# Nanobody mutations against a colicin E3-like ribonuclease domain

The target was a colicin E3-like ribonuclease domain-containing protein from Mycobacteriales.

Target sequence: MTYTPLPRDSPFLAGLERVSRNGGPHRFRDDDYIYEYDPTHGGELEIYNRQGYHRGVANVMTGEVIKPAVKGRRIDV

Starting nanobody, numbered sequentially along the chain: QVQLVESGGGLVQAGGSLRLSCAASGFISSSAARYWYRQAPGKEREWVAAISGSSGNTEYADSVKGRFTISRDNAKNTVYLQMNSLKPEDTAVYYCYVSRLRPYWGQGTQVTVSA

Structure prediction before any mutation:
């Protein structure tokens, strides 16, 4: 399992707000979505709507969805 | 369908200034983060600047910090790139970009900076 640290130079993340958290994955947001960084699989962004339901997995550098939503995958909002 | 249209490119001498605009049409949240990229001949497209939707926070590539300023006018759904102290190495096609689960790119506007 490859661990990939949060990239410091992601153009897409540069447009998002970092969410302060006490533990857990790195989290970012814009007005529509919440993004959590997953350092496995070469580094990916999990996208959730504002209600915490999964909407897809994105390329961390571009924000483009590369995998579909996983039913039942959720986060606390 | 979302369309992004860049304008304001042109020929300018080194040390000069240009202001680019990117108007969005179609359904896009006026609060979406907006981005500028550029691509010089024979090079890969590179990120230039970002502006967040909710807070208006800005970020810049190191190569343009202090010289370029991104801004937005949400009423017009338009972002701007003010480019000052232009150098020949800034010569490129400039693209605006937005992602809302899928990528949307403009067609680009040419900026040419002569020595």
């Amino acid at each position: 399992m490859t661990y990939t640290p949060l990239p410091r130079d992601s153009p897409f993340l540069a447009g998002l707000e970092r969410v302060s958290r006490n533990g857990g994955p790195h989290r970012f947001r814009d007005d529509d979505y919440i993004y959590e960084y997953d350092p496995t699989h070469g580094g990916e962004l999990e996208i959730y709507n504002r209600q915490g339901y999964h909407r897809g997995v994105a390329n961390v550098m571009t924000g483009e969805v590369i995998k579909p939503a996983v039913k039942g995958r959720r986060i606390d909002v | 369908q979302v369309q992004l249209v860049e304008s304001g490119g042109g020929l300018v001498q080194a040390g000069g200034s240009l202001r680019l605009s990117c108007a969005a049409s179609g359904f896009i949240s006026s609060s979406a983060a907006r981005y500028w990229y550029r691509q010089a001949p024979g090079k890969e497209r590179e990120w230039v600047a970002a502006i967040s939707g909710s807070s208006g926070n800005t970020e810049y590539a190191d190569s343009v910090k202090g010289r370029f300023t991104i801004s937005r006018d949400n009423a017009k759904n338009t972002v701007y790139l003010q480019m000052n102290s232009l150098k020949p190495e800034d010569t490129a096609v400039y693209y605006c970009y937005v992602s809302r689960l899928r990528p949307y790119w403009g067609q680009g506007t040419q900026v040419t900076v002569s020595a």

All structures and outcomes here were computed, and none reflects a measured affinity.

## Design 1: Glu59 to Trp

Changing the binder's Glu59 to Trp seemed to hurt predicted binding, so the starting nanobody remained the template, the best design so far. This CDR2 glutamate had rested against the target's Ala14. The variant could not be placed reliably, perhaps because the bulky indole did not fit there.

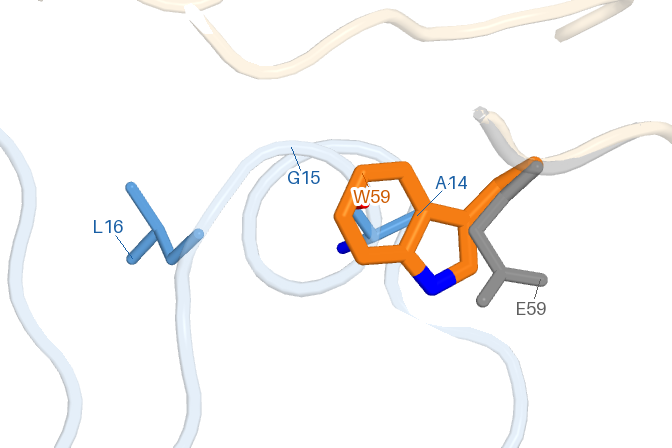
Glu59 to Trp, laid onto the template's pose near target Ala14, Gly15 and Leu16, with the old side chain gray, the new one orange and the target's residues blue. In every panel, a dashed line is a polar contact in that particular model; the description keeps to bonds found in a majority of the models.

## Design 2: Leu101 to Gly

After Leu101 to Gly in CDR3, the modelled interface was far less stable, and the template stayed. Leucine had packed against the target's Tyr33, Ile47 and Val65 and made a backbone-to-backbone hydrogen bond with Val65. No dependable pose emerged with glycine, which probably left that hydrophobic patch uncovered and loosened the loop.

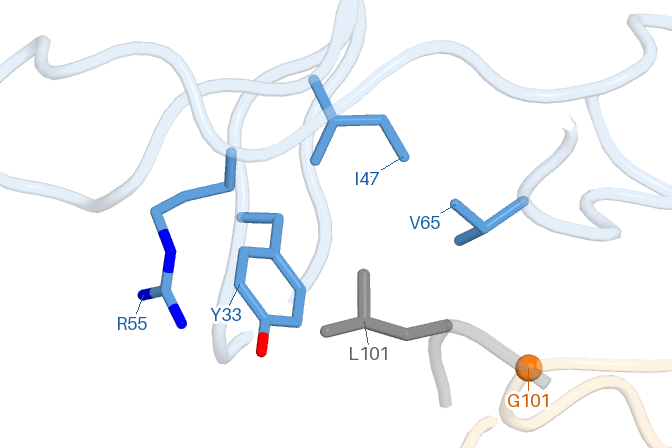
Leu101 to Gly, with target Tyr33, Ile47, Arg55 and Val65.

## Design 3: Tyr35 to Asn and Ser52 to Tyr

With Tyr35 to Asn and Ser52 to Tyr, the predicted grip was much looser, and both mutations were dropped. The binder's Tyr35, in CDR1, had lain against the target's helical Pro11, Phe12 and Gly15 and hydrogen-bonded to the Phe12 backbone. Ser52, in CDR2, had only grazed target Gly15. The variant's placement was uncertain, and either the lost ring at 35 or the added bulk at 52 could have been responsible.

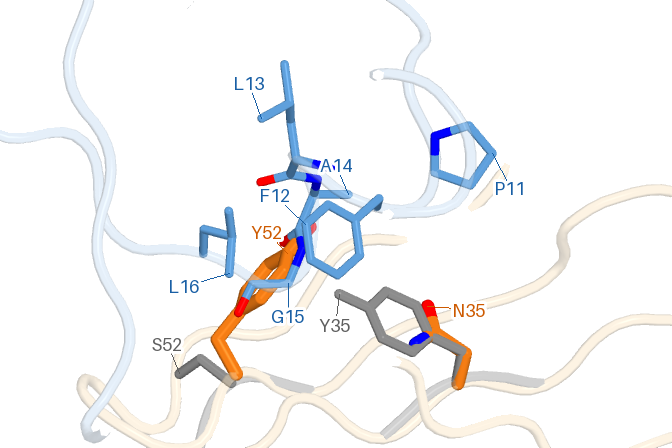
Tyr35 to Asn and Ser52 to Tyr, laid onto the template's pose beside target Pro11 through Leu16.

## Design 4: Ser31 to Thr and Ser99 to Ala

Ser31 to Thr together with Ser99 to Ala seemed to help predicted binding greatly, and this design became the template. In CDR1, Ser31 had packed against and hydrogen-bonded to the target's Asp31, which threonine only brushed. In CDR3, Ser99 had touched target Phe12 and hydrogen-bonded to the Gly63 backbone, whereas alanine packed against both.

Nearby, the binder's Arg100 gained packing with target Tyr33 and a hydrogen bond to target Tyr35, and its Leu101 reached target Arg55. A small nonpolar residue at 99 may have seated the loop better, but neither mutation was tested alone.

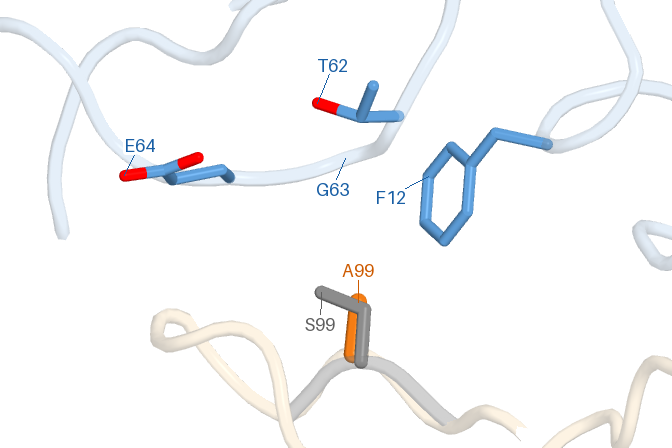
Ser99 to Ala, with target Phe12, Thr62, Gly63 and Glu64.

## Design 5: Asn57 to Arg

The interface after Asn57 to Arg was predicted to be more stable, and the mutation joined the template. This CDR2 asparagine had made no lasting contact with the target. Arginine formed a salt bridge with target Glu17 and hydrogen bonds to the backbone of Ala14 and Leu16. Its length and positive charge plausibly suited the acidic residue and the carbonyls at the helix end.

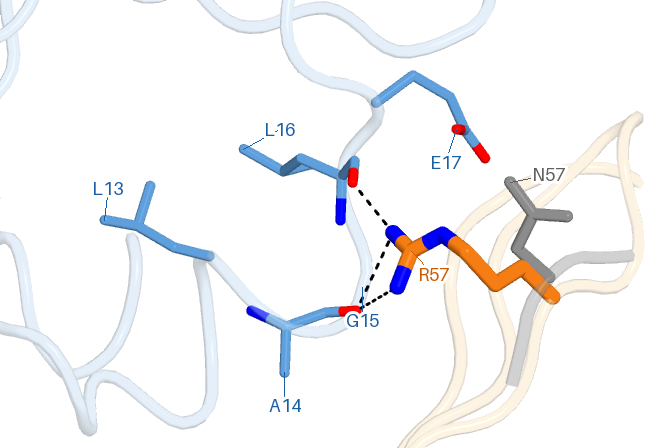
Asn57 to Arg, with target Leu13 through Glu17.

## Design 6: Tyr35 to Ala and Arg100 to Met

The variant carrying Tyr35 to Ala and Arg100 to Met had a far looser computed grip and was set aside. Alanine removed the binder's ring from the target helix. Methionine removed the charge that had paired with target Asp30 and Asp32, along with the group that had hydrogen-bonded to target Tyr35. No trustworthy pose was found, and the two losses could not be separated.

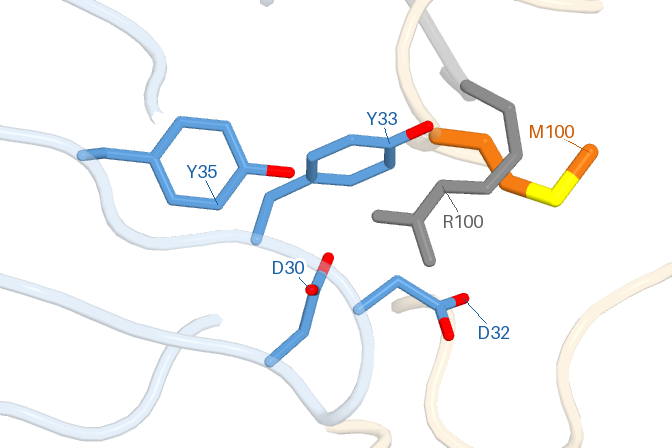
Arg100 to Met, with target Asp30, Asp32, Tyr33 and Tyr35.

## Design 7: Ala99 to Pro

Ala99 to Pro appeared to hurt predicted binding badly, and alanine stayed. Proline kept the contact with target Phe12 but lost Gly63. The hydrogen bonds from binder Arg100 to target Tyr35 and from binder Leu101 to the target's Val65 backbone also disappeared. Proline's constrained backbone probably bent CDR3 out of register.

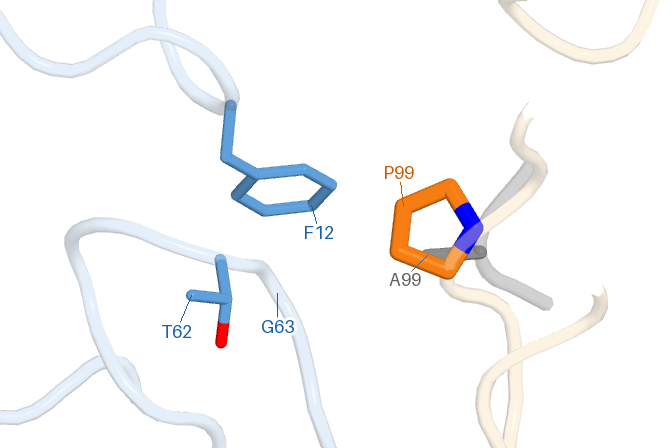
Ala99 to Pro, with target Phe12, Thr62 and Gly63.

## Design 8: Pro103 to Val

After Pro103 to Val, the modelled interface was about as stable as before, and the template was unchanged. Both compact, nonpolar CDR3 residues packed against the target's Glu64. Binder Arg100 lost its hydrogen bond to target Tyr35, which suggested that this bond was dispensable.

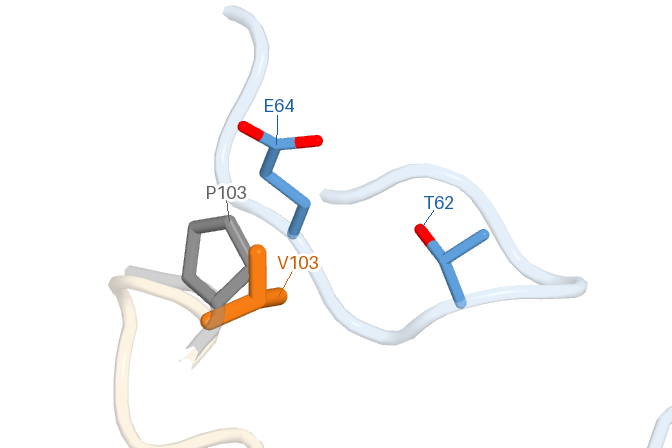
Pro103 to Val, with target Thr62 and Glu64.

## Design 9: Tyr35 to Phe and Ala99 to Gly

With Tyr35 to Phe and Ala99 to Gly, the expected grip was much looser, and neither mutation was kept. Phenylalanine retained the ring but lacked the hydroxyl for bonding to the target's Phe12 backbone. Glycine lacked the methyl that had sat against target Phe12 and Gly63. The binder's position was unresolved, and either small deletion could have mattered.

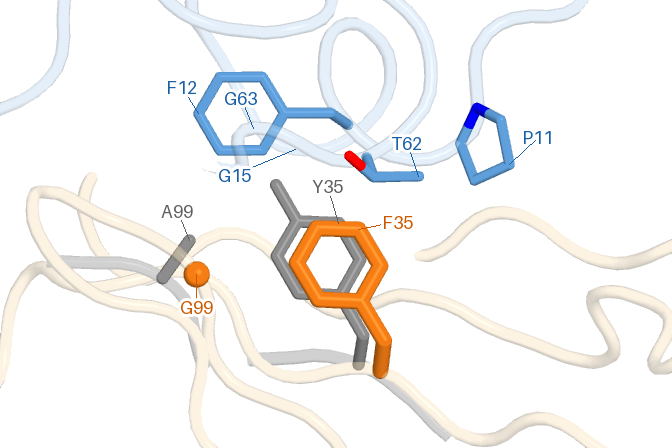
Tyr35 to Phe and Ala99 to Gly, with target Pro11, Phe12, Gly15, Thr62 and Gly63.

## Design 10: Leu101 to Asp

Leu101 to Asp seemed very damaging to predicted binding, so leucine was retained. Aspartate barely reached target Val65, losing the backbone hydrogen bond there and the packing with Tyr33, Ile47 and Arg55. A new backbone hydrogen bond between binder Ser54 and target Asp31 did not compensate. As with glycine, the likely problem was the loss of nonpolar bulk, here compounded by a charge facing a largely hydrophobic patch.

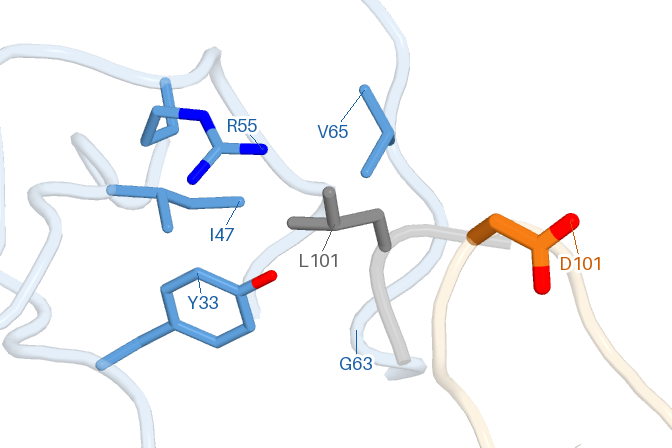
Leu101 to Asp, with target Tyr33, Ile47, Arg55, Gly63 and Val65.

## Design 11: Pro103 to Lys

The computed interface after Pro103 to Lys was far less stable, and the template stood. Lysine still packed against target Glu64 and added a salt bridge to it. However, binder Arg100, while gaining packing with target Asp32, lost its contacts with target Tyr33 and Tyr35, and binder Leu101 left target Arg55. Since valine had been tolerated, the long charged side chain may have shifted the loop at a cost greater than the salt bridge repaid.

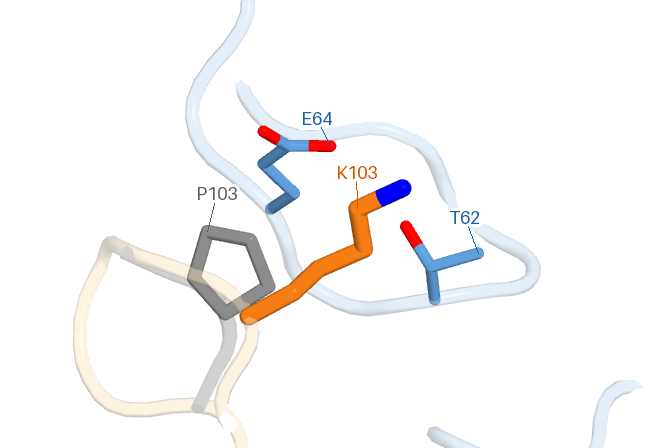
Pro103 to Lys, with target Thr62 and Glu64.

## Design 12: Ala33 to Pro

The Ala33 to Pro variant had a tighter predicted grip and became the template. This CDR1 alanine had touched the target's Gly15, and proline kept that contact while also reaching Asp30. Its ring probably filled a little more space and may have stiffened a backbone shape that already suited the target.

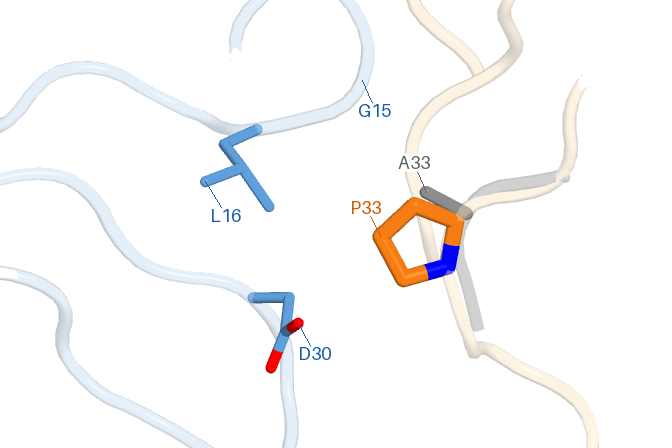
Ala33 to Pro, with target Gly15, Leu16 and Asp30.

## Design 13: Ser55 to Ile and Ala99 to Val

Ser55 to Ile combined with Ala99 to Val seemed not to matter for predicted binding, and the template stayed. In CDR2, isoleucine replaced serine's hydrogen bond to target Glu17 with packing on the same residue. Valine contacted target Phe12 and Gly63 as alanine had. Position 99 apparently had room for a slightly larger nonpolar group, although opposing effects could have cancelled.

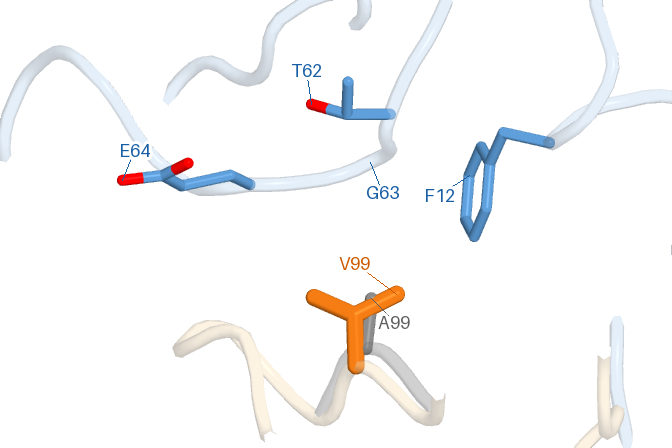
Ala99 to Val, with target Phe12, Thr62, Gly63 and Glu64.

## Design 14: Ser55 to Gly and Arg57 to Ile

After Ser55 to Gly and Arg57 to Ile, the modelled interface was roughly as stable as before, and neither mutation was carried forward. Binder residues 52 and 55 both lost their hydrogen bonds to target Glu17. Isoleucine packed against Glu17, giving up arginine's salt bridge and its bonds to the target backbone, while binder Pro33 gained contact with target Leu16.

Packing may have offset the polar losses. Arginine's earlier advantage over asparagine might therefore have come from engaging this edge of the site at all, rather than from charge specifically.

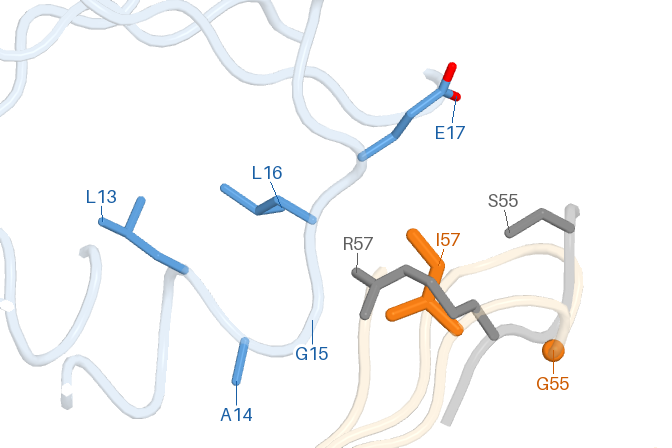
Arg57 to Ile and Ser55 to Gly, with target Leu13 through Glu17.

## Design 15: Ala99 to Asp

The Ala99 to Asp variant's computed grip was looser, and it was not adopted. Aspartate touched target Gly63 but no longer Phe12, and binder Leu101 lost its backbone hydrogen bond to target Val65. A carboxylate was probably a poor neighbour for the aromatic ring, where alanine and valine had both fitted.

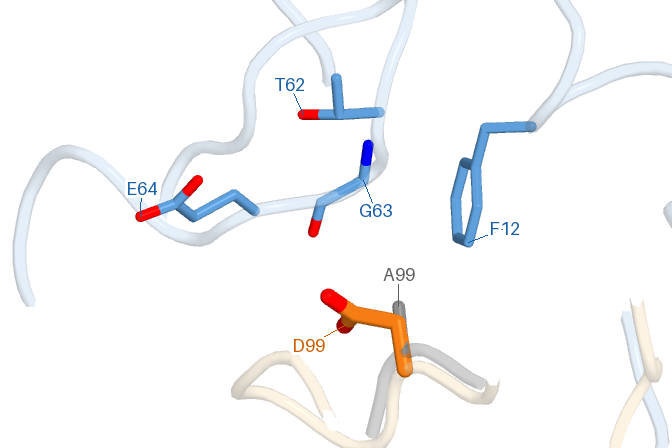
Ala99 to Asp, with target Phe12, Thr62, Gly63 and Glu64.

## Design 16: Tyr35 to Trp and Leu101 to Val

Tyr35 to Trp with Leu101 to Val seemed to hurt predicted binding, leaving the template as it was. Tryptophan still packed against target Phe12 and Gly15, but it lost the packing on Pro11 and hydrogen-bonded to that residue's backbone instead of Phe12's. Valine kept both kinds of contact with target Val65 but fell short of Tyr33, Ile47 and Arg55. Either imperfect fit could have caused the decline.

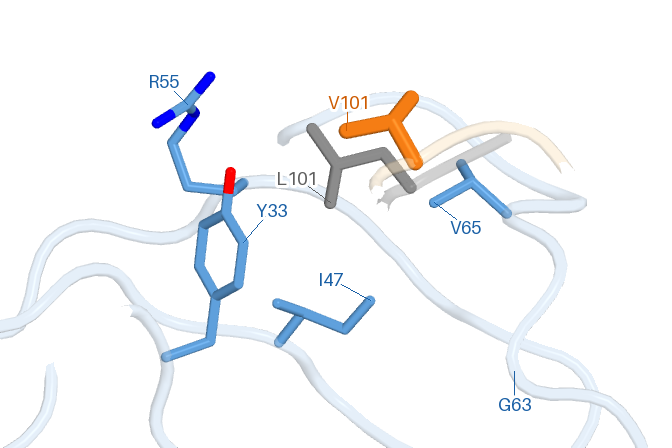
Leu101 to Val, with target Tyr33, Ile47, Arg55, Gly63 and Val65.

## Design 17: Tyr35 to Gln

With Tyr35 to Gln, the interface was predicted to be far less stable, and tyrosine stayed. Glutamine hydrogen-bonded to the target's Pro11 backbone but lost the bond to Phe12 and all of the ring's packing on the helix. This isolated change suggested that a hydrogen bond alone could not replace the aromatic surface.

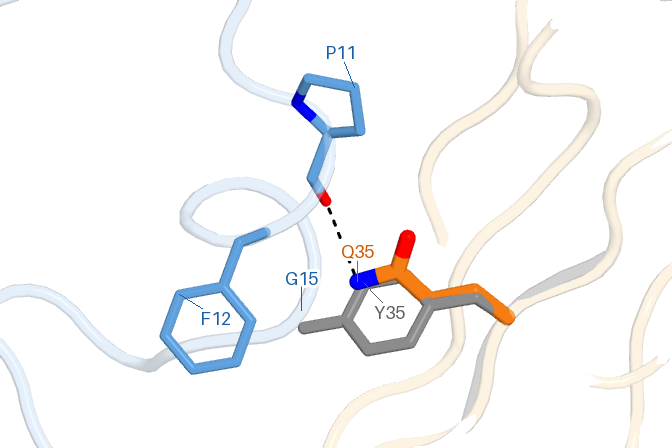
Tyr35 to Gln, with target Pro11, Phe12 and Gly15.

## What the target wants from a binder

The best design carried Ser31 to Thr, Ala33 to Pro, Asn57 to Arg and Ser99 to Ala. It was predicted to bind far better than the starting nanobody, with a confidently modelled interface.

Final sequence: QVQLVESGGGLVQAGGSLRLSCAASGFISSTAPRYWYRQAPGKEREWVAAISGSSGRTEYADSVKGRFTISRDNAKNTVYLQMNSLKPEDTAVYYCYVARLRPYWGQGTQVTVSA

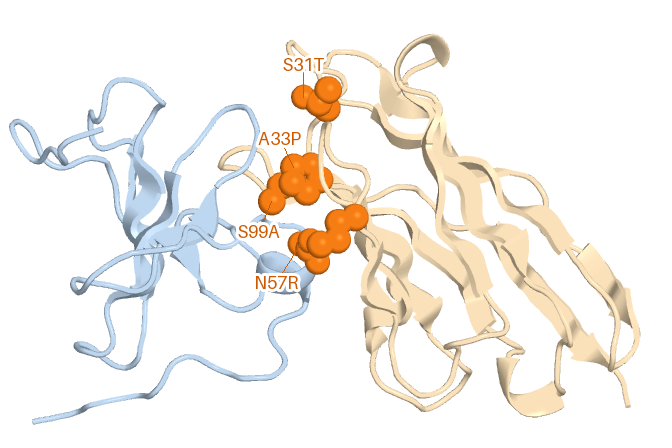
The final complex, with the target pale blue, the binder pale orange and the side chains that differ from the start as orange spheres.

The predictions favored two anchors on the binder: Tyr35, offering a ring and a hydroxyl to the target's Pro11 to Gly15 helix, and Leu101, covering target Tyr33, Ile47, Arg55 and Val65 while pairing with the Val65 backbone. Every design that replaced either one fared worse.

Around them, the models favored a small nonpolar residue at binder position 99, proline at 33 and a compact nonpolar residue at 103. Near target Glu17, Arg57 was preferred to asparagine, though nonpolar packing also appeared acceptable. Binder Arg100 paired with target Asp30 and Asp32, Thr31 hydrogen-bonded to target Asp31 in the final model, and Trp47, Ala50 and Tyr97 added further contacts, but none of these was tested alone.

The predictions argued against shrinking either anchor, putting aspartate at 99 or 101, proline at 99 or tryptophan at 59, and adding a salt bridge through Lys103 at the expense of the rest of CDR3's fit.